Engineer: What is the target, and where does the binder sit?

Analyst: It is ywnH, a putative bacterial phosphinothricin acetyltransferase. The site combines the edge of its N-terminal strand, nearby hydrophobic side chains, and loops bearing charged and aromatic residues. Every structure and outcome here is computed, not measured.

Engineer: The target sequence is: MIIREAKETDLPTIIEIYNAAVPTRKATADLKPISLESRREWFEKHDPEQYPIWVIAIEGRVVGWLSLQMFYGRVAYQKTAEVSLYIAPDYQGHGIGKLLVEYALERCPQLGISNLICIIFAHNQASICLFEKFGFQRWGYLPQIAALDDFLADVVILGKKVA

The starting minibinder, 89 residues long, is: GEVILKFSEKGMVSLMASFFKKKHYEHVKDFLGDISKTLSKKELTKVFSKAMKIKRANDAAAGGADENAAENARQVKKVEALHERLIAQ

The first round is Leu5Tyr, on the binder's strand. Leu5 forms a backbone hydrogen bond with target Met1 and lies against Met1, Ile3, Ile56 and Leu99. What happens?

Analyst: The variant ranks lower, with no reliable placement on the target. Tyrosine's ring and hydroxyl may be too bulky and polar for this hydrophobic patch.

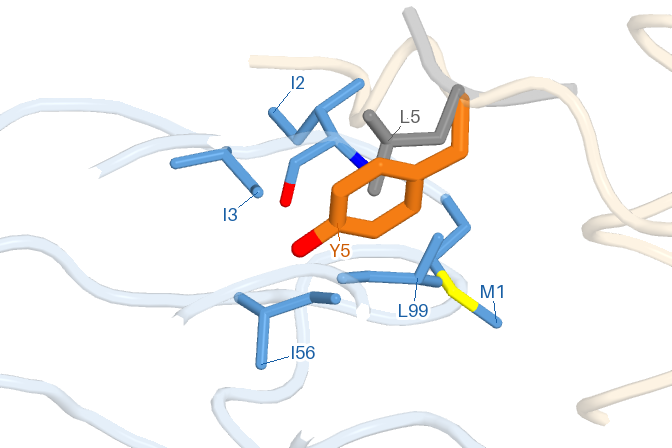
Leu5Tyr laid onto the earlier pose, with the old side chain gray, the new one orange, and target Met1, Ile3, Ile56 and Leu99 blue. Each close-up shows one of several predicted models, with close polar atoms joined by dashes; some don't hold up in repeat predictions, and the text doesn't count them.

Engineer: His27, in the binder's second helix, rests on target Tyr91. What about His27Met?

Analyst: It is predicted to bind worse, and its pose is uncertain. A flexible chain may be a poor substitute for a flat, polar ring against that tyrosine.

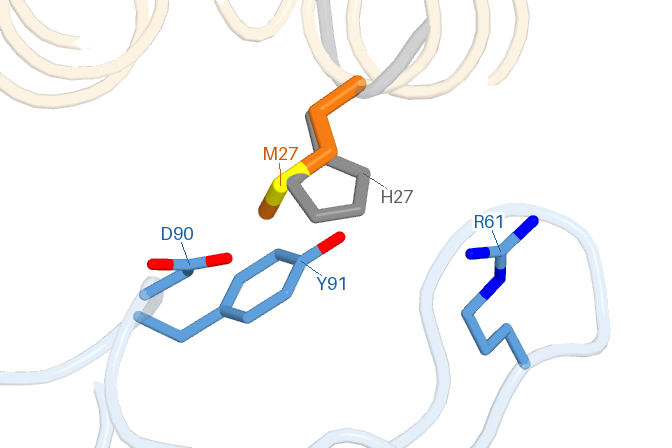
His27Met laid onto the earlier pose, near target Arg61, Asp90 and Tyr91.

Engineer: And Leu15Ile, in the first helix? Leu15 touches target Tyr91 and His94.

Analyst: The predicted effect is negative, and no convincing complex emerges. The two residues match in size, so branching closer to the backbone probably spoils the fit or the helix.

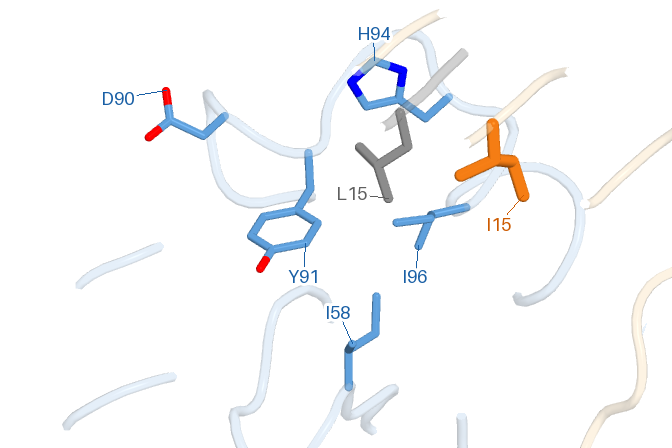
Leu15Ile beside target Tyr91, His94 and Ile96.

Engineer: Binder Asp34, in the second helix, hydrogen-bonds to the backbone of target Met1 and Glu59 and touches Ile58, but sits near Glu59's negative charge. How does Asp34Met fare?

Analyst: It is computed to be unfavorable, without a dependable pose. Losing the side chain's hydrogen bonds may cost more than removing the repulsion saves.

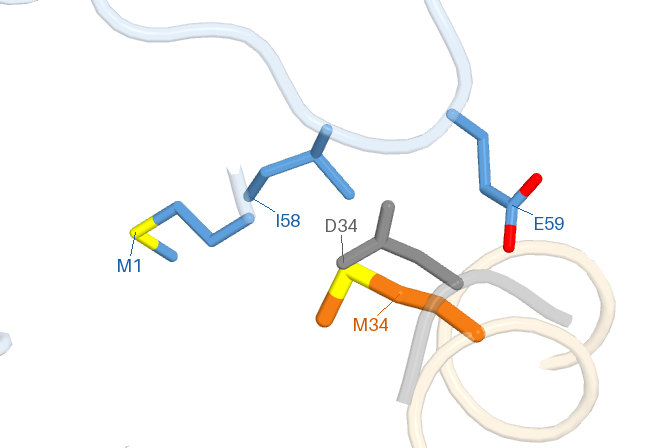
Asp34Met with target Met1, Ile58 and Glu59.

Engineer: What does His27Glu do, replacing the ring against target Tyr91 with an acid?

Analyst: It makes a poorer predicted binder, whose placement is unclear. Since methionine also ranks lower, histidine's shape or hydrogen bonding seems to matter.

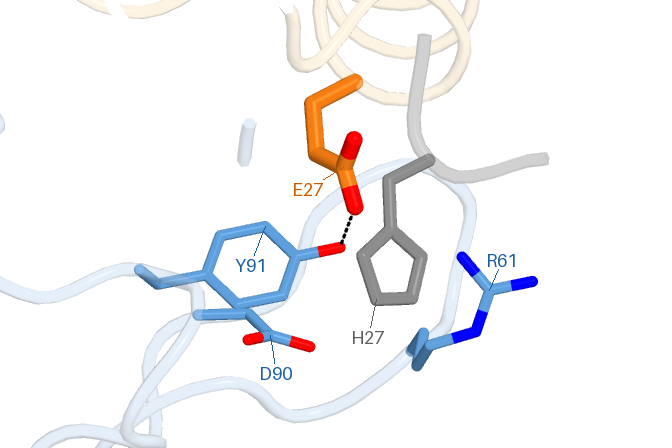
His27Glu near target Arg61, Asp90 and Tyr91.

Engineer: Asp34Val puts a small hydrophobic group where aspartate bonds to the target backbone. How does that compare?

Analyst: It ranks lower, and its contacts cannot be trusted. Valine, like methionine, cannot reproduce those side-chain hydrogen bonds, which may explain both results.

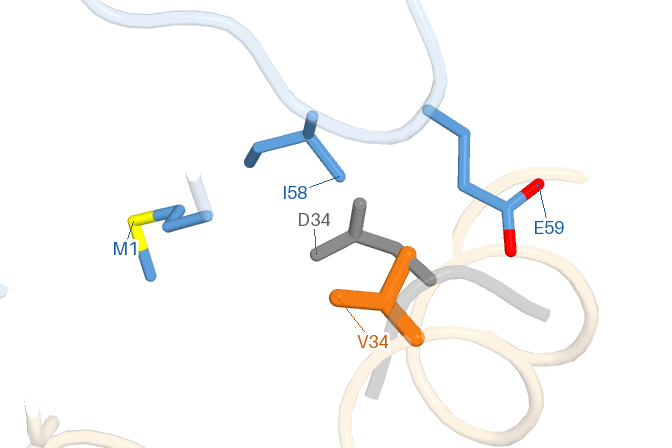
Asp34Val with target Met1, Ile58 and Glu59.

Engineer: His24, in the loop between those binder helices, hydrogen-bonds to target Asp90. What about His24Phe?

Analyst: Predicted binding is worse, so the starting sequence remains the working design. No clear pose forms, plausibly because phenylalanine has no hydrogen-bond donor to offer the acid.

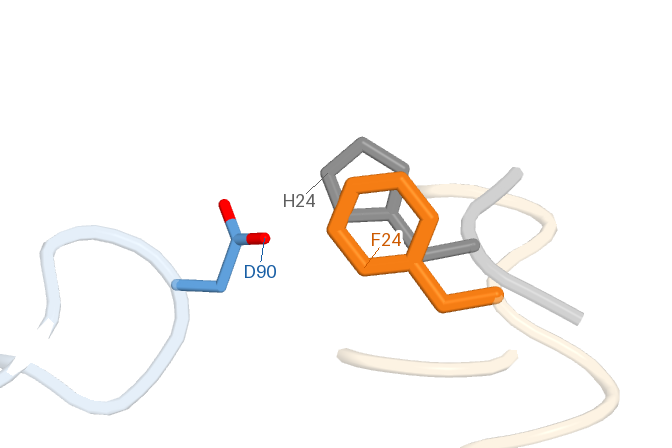
His24Phe beside target Asp90.

Engineer: Leu5Val shortens the strand residue that touches target Met1, Ile3, Ile56 and Leu99. What is the result?

Analyst: It ranks far higher and becomes the working design. Val5 keeps the backbone bond to target Met1 and contact with Met1 and Ile3, but no longer reaches Ile56 or Leu99. Added contact therefore does not explain the gain. Valine's preference for strands and its compact shape may let the backbones pair more comfortably.

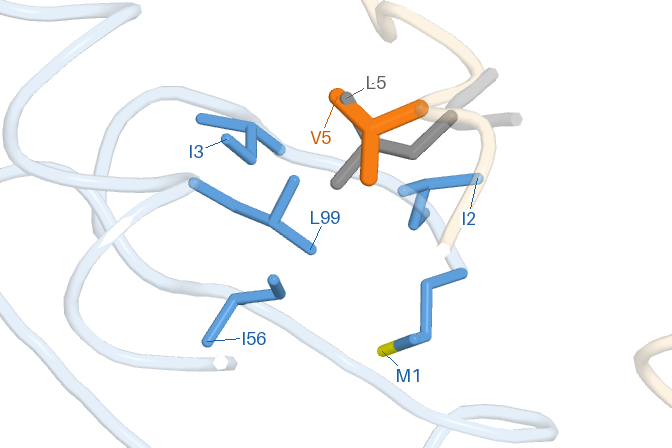
Leu5Val among target Met1, Ile3, Ile56 and Leu99.

Engineer: Asp30, in the binder's second helix, forms a salt bridge with target Arg61. What does Asp30His do?

Analyst: It ranks about the same and is not kept. His30 hydrogen-bonds to the backbone of target Ile58 and Glu59 and leans on both and on Arg61. These contacts may offset the lost salt bridge.

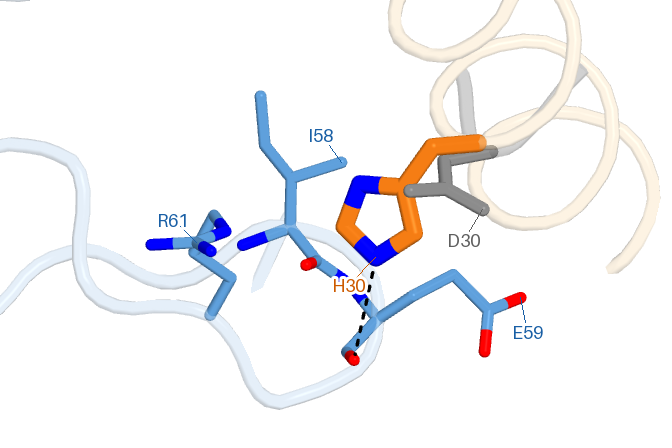
Asp30His with target Ile58, Glu59 and Arg61.

Engineer: Next door, binder Phe31 lies against target Ile58. How about Phe31His?

Analyst: It is a far poorer predicted binder, with no credible docking. A smaller, polar ring probably covers isoleucine's hydrophobic surface less well.

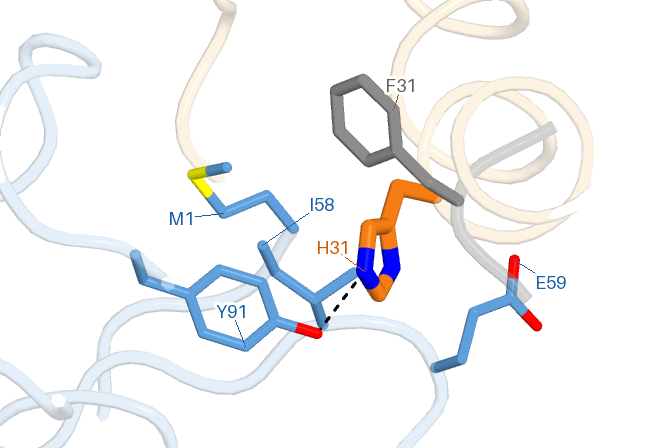
Phe31His near target Met1, Ile58, Glu59 and Tyr91.

Engineer: Glu2, just before the binder's strand, touches target Ile2 and Arg4. What follows from Glu2Tyr?

Analyst: The ranking hardly moves, and the working design keeps Glu2. Tyr2 touches only target Ile2, while elsewhere binder Ser18 gains a hydrogen bond to target His94. A negative charge at binder position 2 appears dispensable.

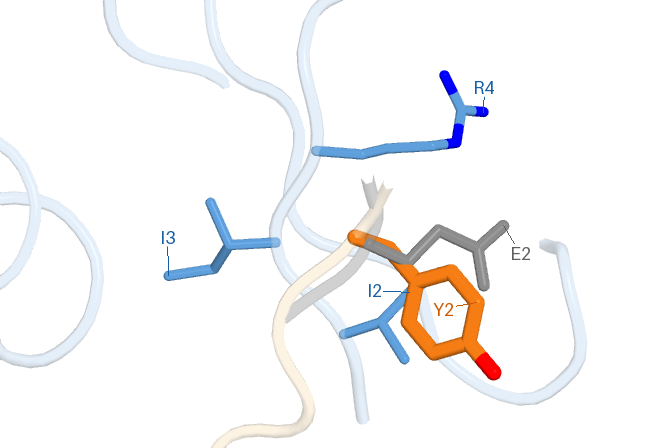
Glu2Tyr beside target Ile2, Ile3 and Arg4.

Engineer: And Leu15Tyr? In the working design, Leu15 nestles against target Tyr91 and His94, and its backbone hydrogen-bonds to that histidine.

Analyst: The mutation is computed to be strongly unfavorable, leaving the pose unresolved. Tyrosine may crowd the target loop. Together with the isoleucine result, this suggests a space fitted to leucine's shape.

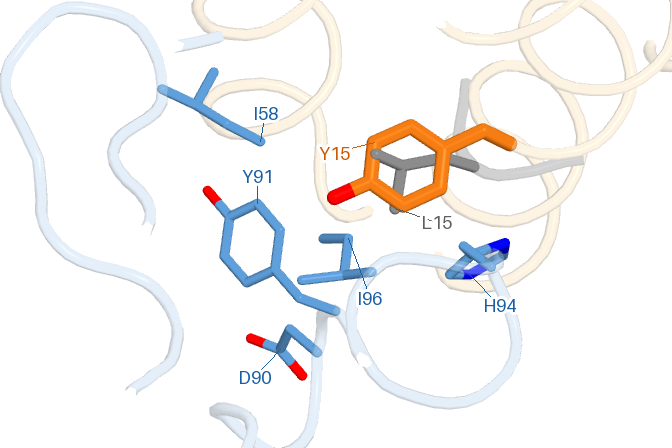
Leu15Tyr with target Tyr91, His94 and Ile96.

Engineer: Phe7, in the loop after the binder's strand, contacts target Met1, His94, Gly95, Ile96 and Leu99. How does Phe7Met do?

Analyst: It is predicted to bind better and joins Val5 in the working design. Met7 retains contact with target Met1, His94 and Ile96, giving up Gly95 and Leu99. A flexible hydrophobic chain may settle here more easily than a rigid ring.

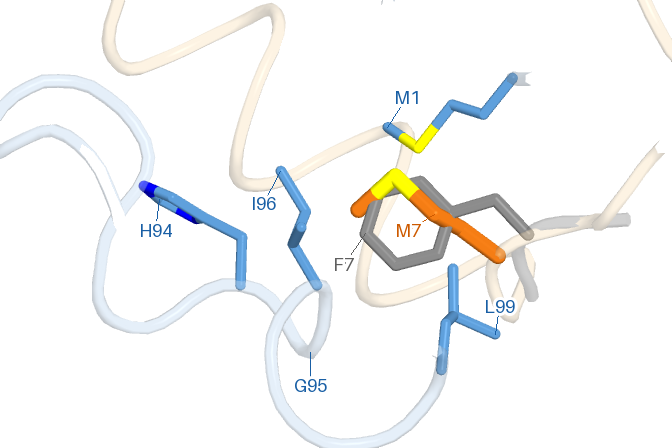
Phe7Met among target Met1, His94, Gly95, Ile96 and Leu99.

Engineer: What about Glu2Leu, at the binder position touching target Ile2 and Arg4?

Analyst: The predicted effect is strongly negative, and no trustworthy pose remains. Lost charge alone is an unlikely cause, given that tyrosine is tolerated. The position may need a polar tip, but the contacts do not settle this, and the tyrosine variant lacks Met7.

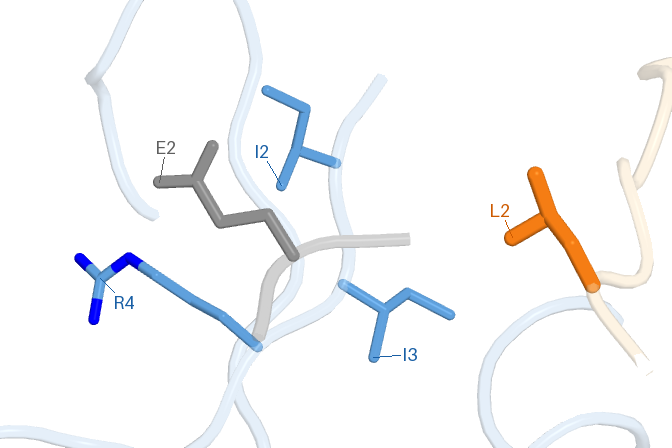
Glu2Leu laid onto the earlier pose, beside target Ile2, Ile3 and Arg4.

Engineer: Binder Val5 pairs with the backbone of target Met1 and touches Met1 and Ile3. What happens with Val5Met?

Analyst: It ranks far lower and cannot be placed reliably. Methionine, leucine and tyrosine are all larger than valine and lack its beta branching, which suggests that this position prefers a compact strand-former.

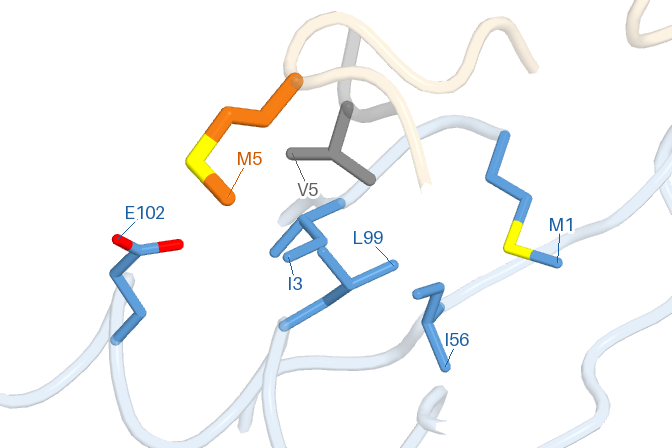
Val5Met laid onto the earlier pose, near target Met1, Ile3, Ile56 and Leu99.

Engineer: Phe19, in the binder's first helix, leans on target Tyr91. What does Phe19Leu give?

Analyst: That mutation is computed to be favorable and is carried forward. Leu19 still meets Tyr91. Elsewhere, binder His24 gains packing and a hydrogen bond with target Asp90, and binder His27 gains a hydrogen bond to target Arg61. The smaller side chain may allow these neighbors to approach more closely.

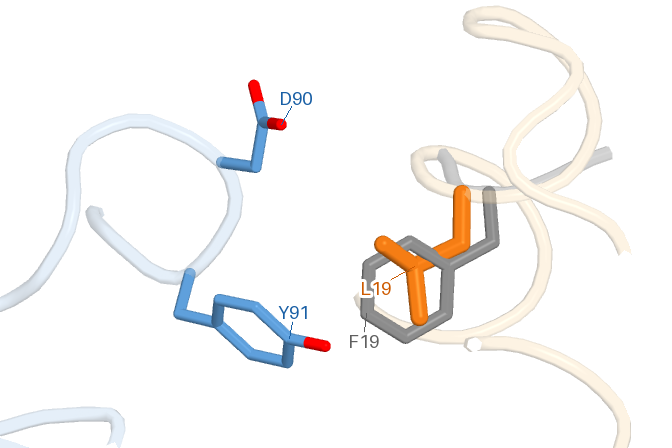
Phe19Leu with target Asp90 and Tyr91.

Engineer: In the same helix, binder Ser18 only grazes target Asp90 and His94. How does Ser18Met fare?

Analyst: It is predicted to bind worse, so serine stays. Met18 does rest against target His94, so the contacts offer no clear explanation. A small polar residue may simply suit this polar spot better.

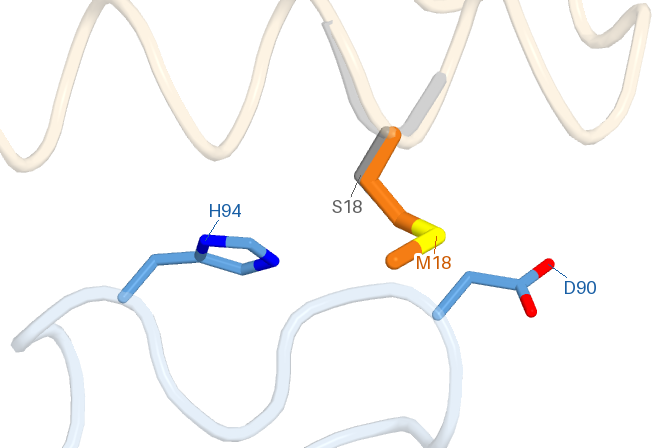
Ser18Met beside target Asp90 and His94.

Engineer: Which design ranks highest overall?

Analyst: The one carrying Leu5Val, Phe7Met and Phe19Leu. It ranks far above the start and has a confidently predicted interface. Its sequence is: GEVIVKMSEKGMVSLMASLFKKKHYEHVKDFLGDISKTLSKKELTKVFSKAMKIKRANDAAAGGADENAAENARQVKKVEALHERLIAQ

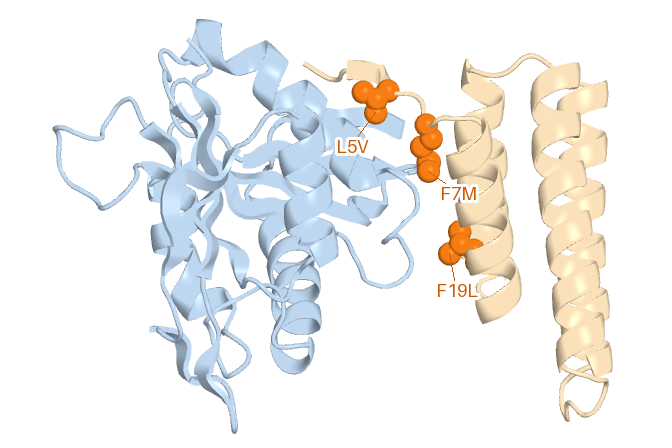
The final complex, with the target pale blue, the binder pale orange, and the side chains changed by Leu5Val, Phe7Met and Phe19Leu as orange spheres.

Engineer: So what does this target want from a binder?

Analyst: The predictions favor a short strand in which binder Val3 and Val5 pair with the backbone of target Ile3 and Met1, with a small, beta-branched side chain at position 5. They also favor moderately sized hydrophobic residues nearby: methionine at binder position 7 against target Met1, His94 and Ile96, and leucines at 15 and 19 against target Tyr91. Over target Ile58, binder position 31 does better with phenylalanine than with a polar ring.

Around that packing, they favor polar partners: binder His24 for target Asp90, binder His27 for target Arg61 and Tyr91, and binder Asp34 for the target backbone. Binder Lys22, Asp30 and Lys37 form modelled salt bridges with target Asp90, Arg61 and Glu59, respectively, though histidine serves about as well at 30 and the lysines are untested.

The predictions disfavor larger residues at binder position 5, isoleucine or tyrosine at 15, glutamate at 27, and the nonpolar replacements tried at 2, 18, 24, 27 and 34. At this site, a side chain's fit appears to matter more than how much of the target it touches.